Substitutions in a nanobody modelled against ribosomal protein bL21

The target is large ribosomal subunit protein bL21 from Deinococcus geothermalis, possibly a single domain of it.

Target sequence: MFAIIQSGGKQYRVQEGDVVRVETLKGEAGDKLELKPILVGGNDTLLGDEAARFTVNAEIVEHGLGKKIYIRKYKSGIQYRRRNGHRQPYTAIRITSIA

Starting nanobody, numbered sequentially along the chain: EVQLVESGGGLVQPGGSLRLSCAASDYTISTNLTGWYRQAPGKGREFVAAITSDGMTIYADSVKGRFTISRDNSKNTVYLQMNSLRAEDTAVYYCAAFELTPGYKDYWGQGTQVTVSS

Co-folded model of the target and the binder:
């Protein structure tokens, strides 16, 4: 059984036991979350009000920074060898159940 | 007001193909979950296919390998390409859109008839 959840304007396919990095959420590690799926898949696929009968239970694992990405800066015709590093903040959640 | 308008249905022989279209207004397909359901006479509504904002596709087992869902964001339109049609695919096909914010809202088109018959 899997679900599609929406968090921070993004959609994630999740199964029980998954750890998923989502857009930052308020809370501390160990905090419980109840998320409503937009789709629940398994033997049958459920969307809309049928999917809303389910709850995706999760727990905040951590807040962190993702992979470093480089943002190239343009300077007055001079080749800029160094790039500023930037890491996207995230909240990792563990999916504890889909029911 | 959200409106979904299906088109492309018709009569087709077994083994044939049809492409359904769902044009949306007041609803942005590229940022939401959109899909297709069907209802055969005397039966309940059955899930067919869905596409997420990130382009993930989900299919009912009965149509995998034969149907392809896609979208054209510039036309705010979702498509269902139906190949290798069978008599059991005969149904009214409904476009559906699912908006989470604020809260759960489901939107449905009026449906387009697909008839697969010799």
């Amino acid at each position: 059984m899997f679900a599609i959840i929406q968090s921070g304007g993004k959609q994630y396919r999740v199964q029980e036991g998954d750890v998923v990095r989502v857009e930052t959420l308020k809370g501390e590690a160990g905090d419980k979350l109840e998320l409503k799926p937009i789709l629940v898949g398994g033997n049958d696929t459920l969307l809309g009000d049928e999917a809303a009968r389910f709850t995706v239970n999760a727990e905040i694992v951590e807040h962190g920074l993702g992979k470093k990405i480089y943002i190239r800066k343009y300077k007055s015709g001079i080749q800029y060898r160094r790039r500023n590093g930037h890491r996207q903040p995230y909240t990792a959640i563990r999916i504890t159940s889909i029911a | 007001e959200v409106q979904l308008v299906e088109s492309g249905g018709g009569l087709v022989q077994p083994g044939g193909s049809l492409r359904l279209s769902c044009a949306a207004s007041d609803y942005t397909i590229s940022t939401n979950l959109t899909g297709w359901y069907r209802q055969a006479p005397g039966k309940g509504r059955e899930f067919v296919a869905a596409i997420t904002s990130d382009g993930m596709t989900i299919y009912a087992d009965s149509v995998k390998g034969r149907f392809t869902i896609s979208r054209d964001n510039s036309k705010n339109t979702v498509y269902l390409q139906m190949n290798s049609l069978r008599a059991e695919d005969t149904a009214v096909y409904y476009c559906a859109a699912f908006e989470l914010t604020p809260g759960y809202k489901d939107y449905w088109g009026q449906g387009t008839q697909v008839t697969v018959s010799s």

All structures and effects on binding are a model's estimates, presumably reasonable but not measured.

The first variant is L33W + T52I + F98Y, with the starting nanobody as the reference. Binder L33 in CDR1 packs against target I38 and L47, T52 in CDR2 against target I4, and F98 in CDR3 against target L47. After these substitutions, the binder is predicted to lose affinity. No reliable pose emerges. Tryptophan may be too large for the space at 33, but the three effects cannot be separated.

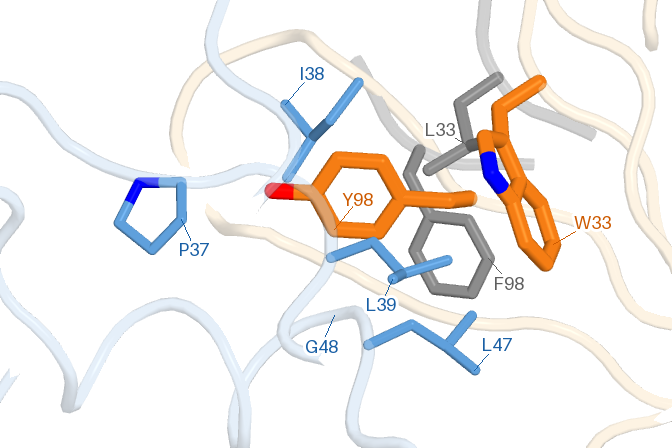
L33W and F98Y near target I38, L39 and L47, with old side chains gray, new ones orange and target residues blue. Throughout, dashed lines are the polar contacts of just the one model drawn; the text follows the consensus of the predictions, so the two can differ.

L33F + S53L + F98L changes two of the same hydrophobic contacts, along with binder S53 in CDR2, which hydrogen-bonds to target Q11 through both side chain and backbone. Relative to the reference, this variant is predicted to bind worse. Its placement is uncertain, so a poorer fit around target L47 is only one possible cause.

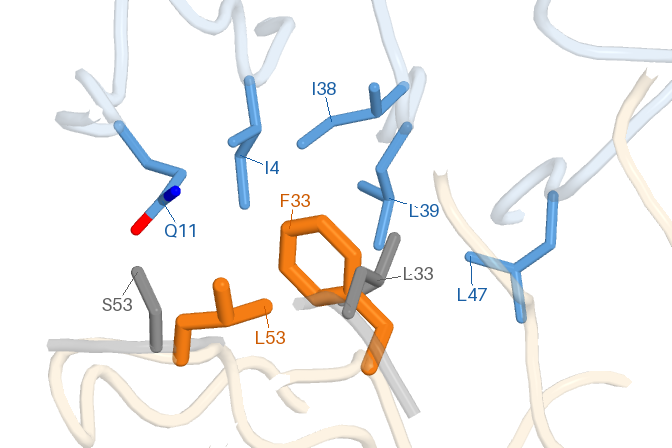
L33F and S53L near target Q11, I38 and L47.

L33P + L100G replaces two binder leucines that share target I38, with L100 in CDR3 also touching target Q6. Our model estimates that the pair diminishes binding, and it cannot dock the variant with confidence. Both replacements remove hydrophobic surface and change backbone flexibility, either of which could weaken the hold on I38.

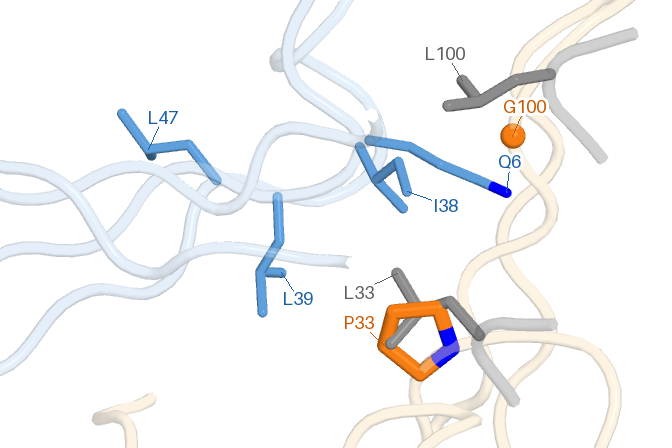
L33P and L100G near target Q6, I38 and L47.

S53D alone exchanges the serine bonded to target Q11 for an acidic residue. A loss in affinity is expected after this substitution, and no dependable pose is found. Aspartate cannot donate a hydrogen bond as the hydroxyl can, and its charge may be costly to shield from water at the interface.

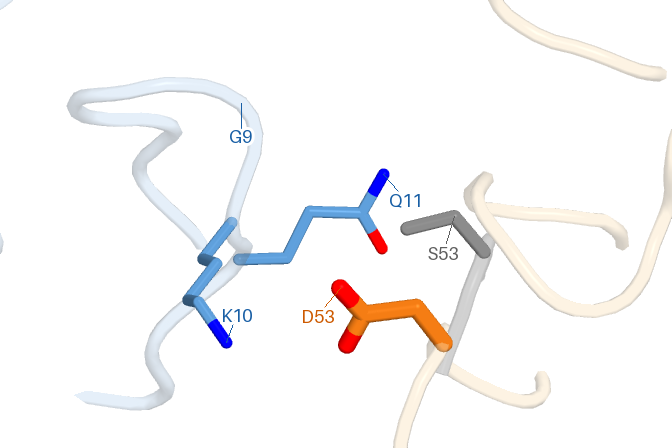
S53D beside target G9, K10 and Q11.

L33Y + I58K + D106S alters the leucine on target I38 and L47, a CDR2 isoleucine on target L39, and a CDR3 aspartate close to the like-charged target D49. This variant is expected to bind worse than the reference, and its pose is unresolved. Any relief of charge repulsion may be outweighed by placing polar groups against hydrophobic target residues.

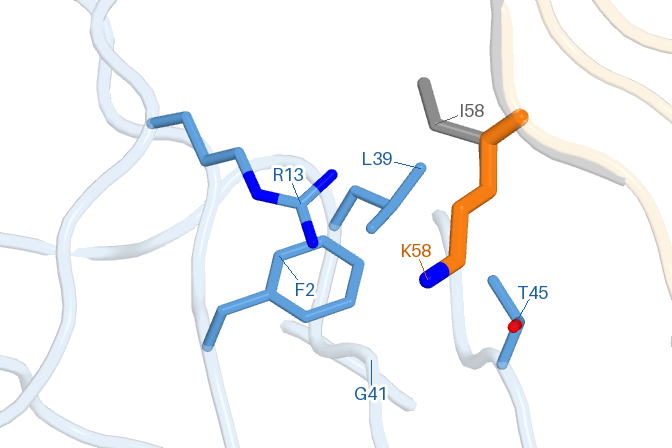
I58K near target F2, R13 and L39, with the variant laid onto the earlier design's pose.

L100F puts an aromatic ring in place of the leucine touching target Q6 and I38. Our model estimates that this boosts binding, and the variant becomes the reference. F100 keeps the contact with I38 and gives up the one with Q6. The broad, nonpolar ring plausibly covers the isoleucine better than leucine does.

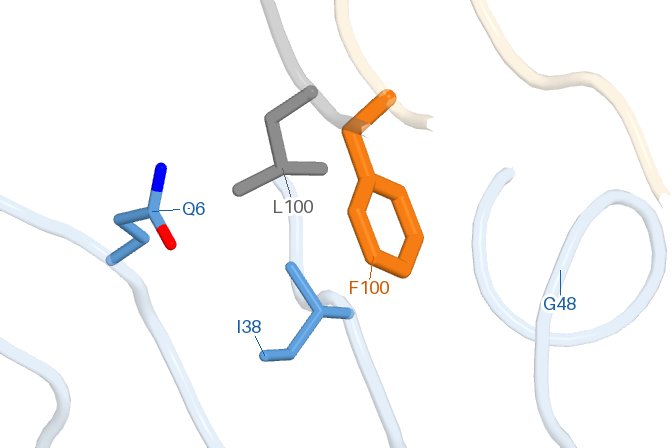
L100F with target Q6, I38 and G48.

T52Y enlarges a threonine that, in the new reference, packs against target Q11 and hydrogen-bonds to it. After this substitution, the binder is predicted to show a large loss in affinity. It has no credible pose. Tyrosine carries its hydroxyl much farther from the backbone, so it likely forfeits the bond while crowding a site that suits a small residue.

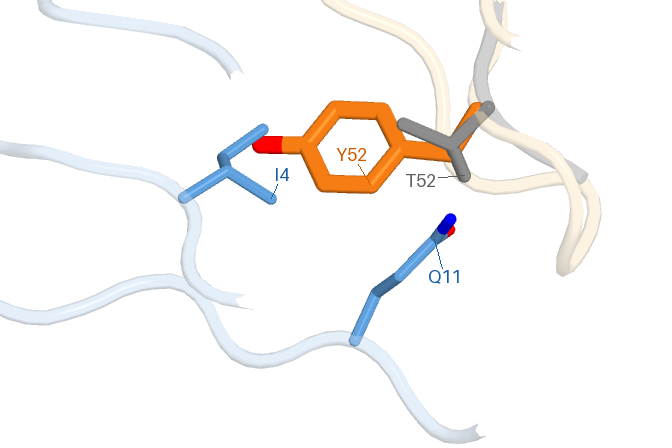
T52Y near target I4 and Q11, with the variant laid onto the earlier design's pose.

In N32D + S53I + F98Y, the CDR1 asparagine being replaced has no stable target contact, the serine bonds to target Q11, and the phenylalanine rests on target L47 and G48. Relative to the reference, this variant is predicted to bind far better, and all three substitutions are carried forward. Binder D32 packs against target Q6, hydrogen-bonds to it, and bonds through its own backbone to target Q11. I53 only grazes Q11, while Y98 keeps the contacts of phenylalanine.

Elsewhere, binder L33 gains target L39 and F100 gains target G48. Binder Y104 leaves target A52 and moves its hydrogen bond from the backbone of target P37 to that of D49. The new polar contacts at 32 are an appealing explanation, although no substitution here is isolated. Serine is evidently dispensable at 53 in this setting, and F98Y, also present in the first variant, is compatible with a predicted gain.

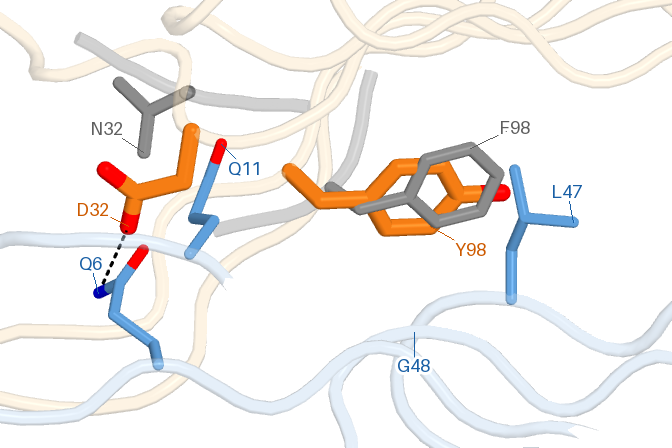
F98Y and N32D with target Q6, Q11, L47 and G48.

D54A + F100W + T101E spans two loops. Binder D54 in CDR2 packs against target Q11 and forms two hydrogen bonds with it, one through each partner's backbone. F100 lies on target I38 and G48, and T101 in CDR3 brushes target Q6. Our model estimates that the combination diminishes binding. W100 retains both contacts, but A54 scarcely reaches Q11 and E101 has no stable partner. The lost bonds to Q11 are the likeliest cause.

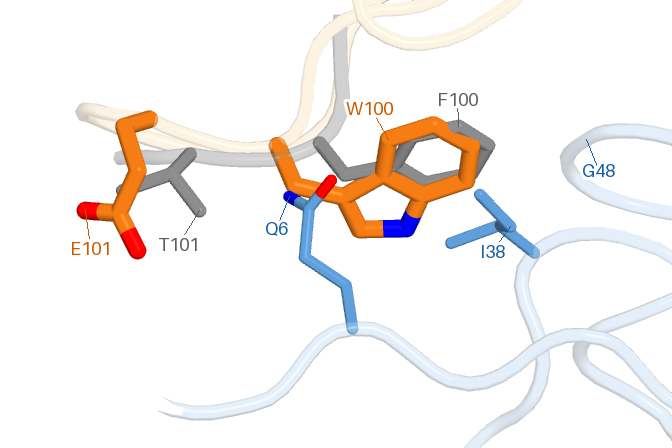
F100W and T101E near target Q6, I38 and G48.

Y98N + Y104F replaces two CDR3 tyrosines. Y98 covers target L47 and G48, while Y104 packs on target G48 and D49 and bonds to the D49 backbone. A large loss in affinity is predicted after these substitutions, with no trustworthy pose. Asparagine removes the ring at 98 and phenylalanine removes the hydroxyl at 104, so packing and hydrogen bonding may both suffer.

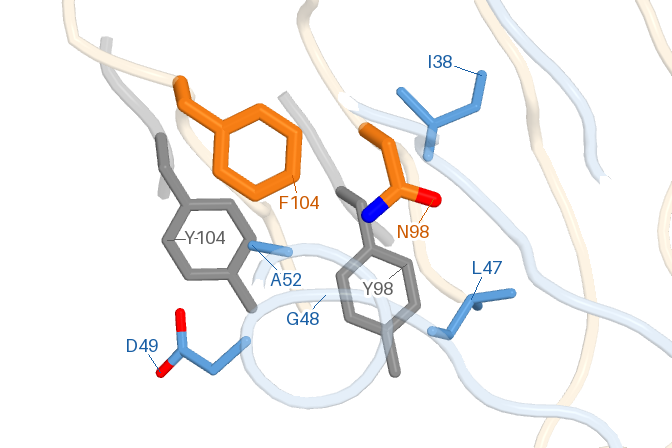
Y104F and Y98N near target L47, G48 and D49.

D32L + M56T changes the aspartate bonded to target Q6 and Q11, and a CDR2 methionine lying against target I4, Y12 and R13. This variant is expected to bind far worse than the reference, and the model cannot settle on a placement. Leucine has no side-chain group to bond with Q6, and threonine lacks the reach of methionine; either could account for the result.

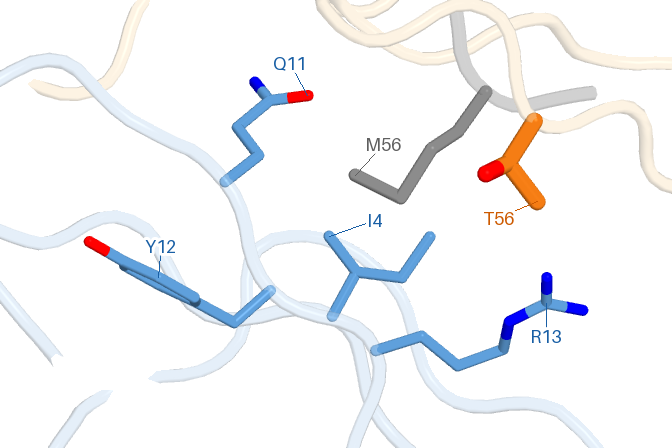
M56T near target I4, Q11, Y12 and R13.

T31I + I58V pairs a CDR1 position that has no stable target contact with the isoleucine that packs on target I4 and L39. Our model estimates that the pair boosts binding, and both substitutions enter the reference. I31 likewise finds no partner, whereas V58 keeps L39 and exchanges I4 for target F2. The shorter hydrophobic side chain may seat better, though an indirect effect of I31 cannot be excluded.

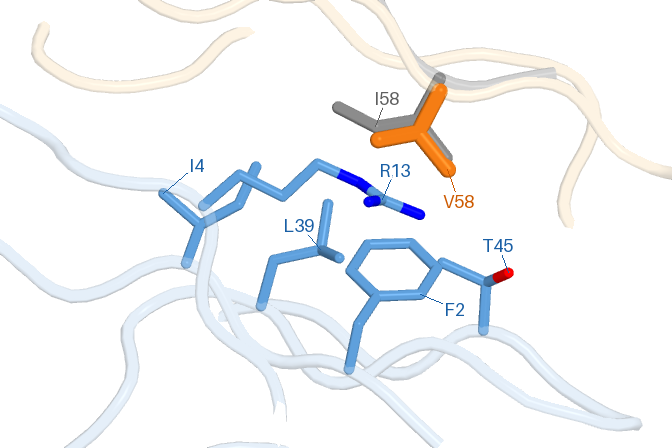
I58V with target F2, I4 and L39.

T101D + K105R changes two CDR3 residues, the threonine at the edge of target Q6 and a lysine with no consistent contact. After these substitutions, the binder is expected to show about the same affinity, and the reference is retained. D101 remains marginal to Q6 and R105 is unengaged, suggesting that both lie outside the main interface.

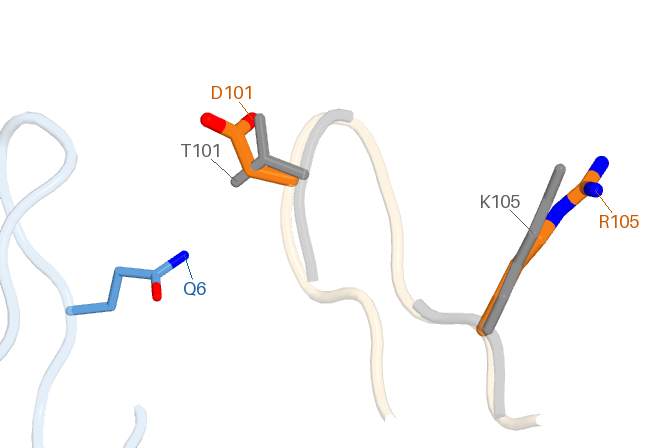
T101D and K105R, drawn with target Q6.

T57Y + T101D + K105R combines that pair with a change at a CDR2 threonine lacking any steady partner. Relative to the reference, it is predicted to bind about the same and is not adopted. Y57 makes only glancing contact with target R13, apparently too little to matter, and the other two residues behave as before.

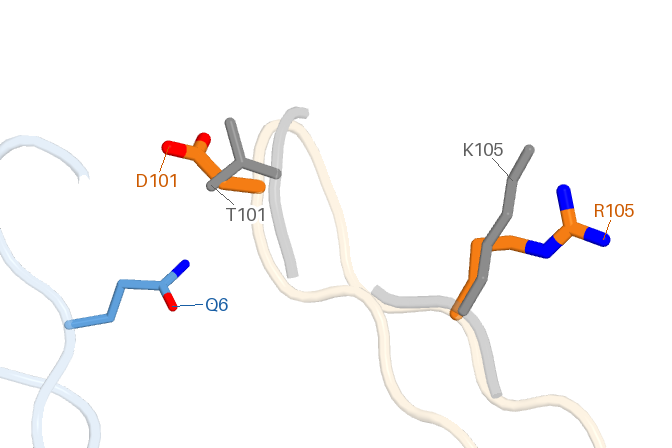
T101D and K105R in the variant that also carries T57Y, drawn with target Q6.

T101D is next made alone, at the threonine that skims target Q6. Our model estimates that binding is essentially unchanged, so the reference keeps T101. The aspartate touches Q6 just as lightly. This tolerance of an acid also suggests that T101E was not the main liability in the earlier variant with D54A.

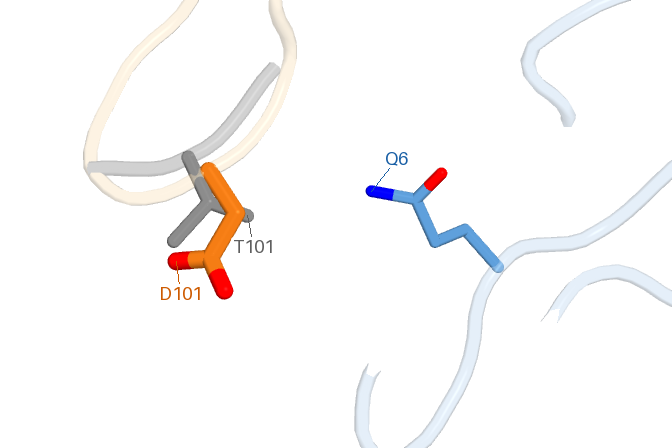
T101D beside target Q6.

A50W + V58N replaces a CDR2 alanine that only just reaches target L39 and L47, and the valine on target F2 and L39. After these substitutions, the binder is predicted to show a large loss in affinity. No convincing pose is obtained. Tryptophan may overfill the gap at 50, while asparagine presents a polar amide to a hydrophobic surface.

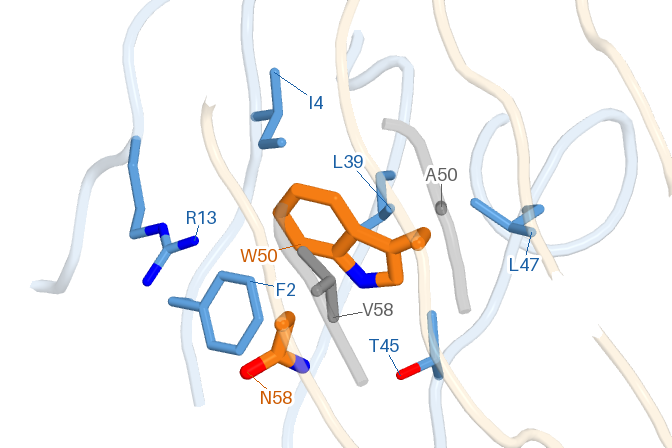
A50W and V58N near target F2, L39 and L47.

The best design overall carries T31I + N32D + S53I + I58V + F98Y + L100F. It is predicted to bind far better than the starting nanobody, with moderate confidence in the modelled interface.

Final sequence: EVQLVESGGGLVQPGGSLRLSCAASDYTISIDLTGWYRQAPGKGREFVAAITIDGMTVYADSVKGRFTISRDNSKNTVYLQMNSLRAEDTAVYYCAAYEFTPGYKDYWGQGTQVTVSS

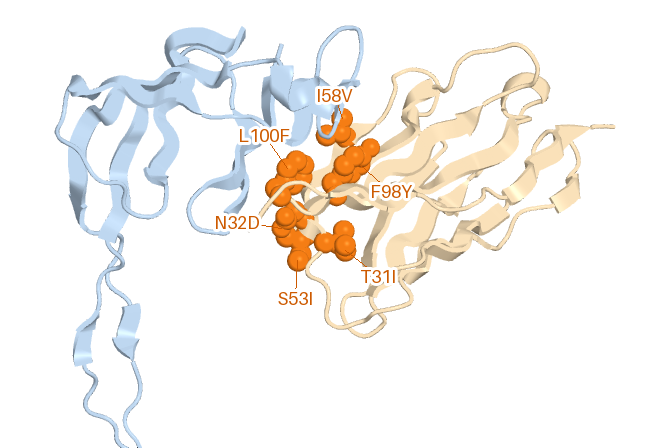
The final complex, with the target pale blue, the binder pale orange and side chains that differ from the start shown as orange spheres.

The predictions favor a binder that combines hydrogen bonds to target Q6 and Q11 with close hydrophobic packing. On the polar side, binder D32 engages both glutamines, while a small T52, D54 and the backbone of I53 bond to Q11. The long, flexible M56 extends across target Q11, Y12 and R13. On the hydrophobic side, the favored residues are leucine at binder 33 against target I38, L39 and L47, valine at 58 against target F2 and L39, and the unvaried framework F47 against target T45 and L47. Aromatic residues at binder 98, 100 and 104 cover target I38 and L47 through D49, with Y104 also bonding to the D49 backbone.

The predictions argue most directly against tyrosine at binder 52 and aspartate at 53. Combined substitutions also suggest avoiding aromatics or proline at 33, bulk at 50, polar residues at 58, and loss of the polar side chains at 32 and 54 or the rings at 98 and 100. Binder positions 57, 101 and 105 tolerate T57Y, T101D and K105R but show no predicted gain from them.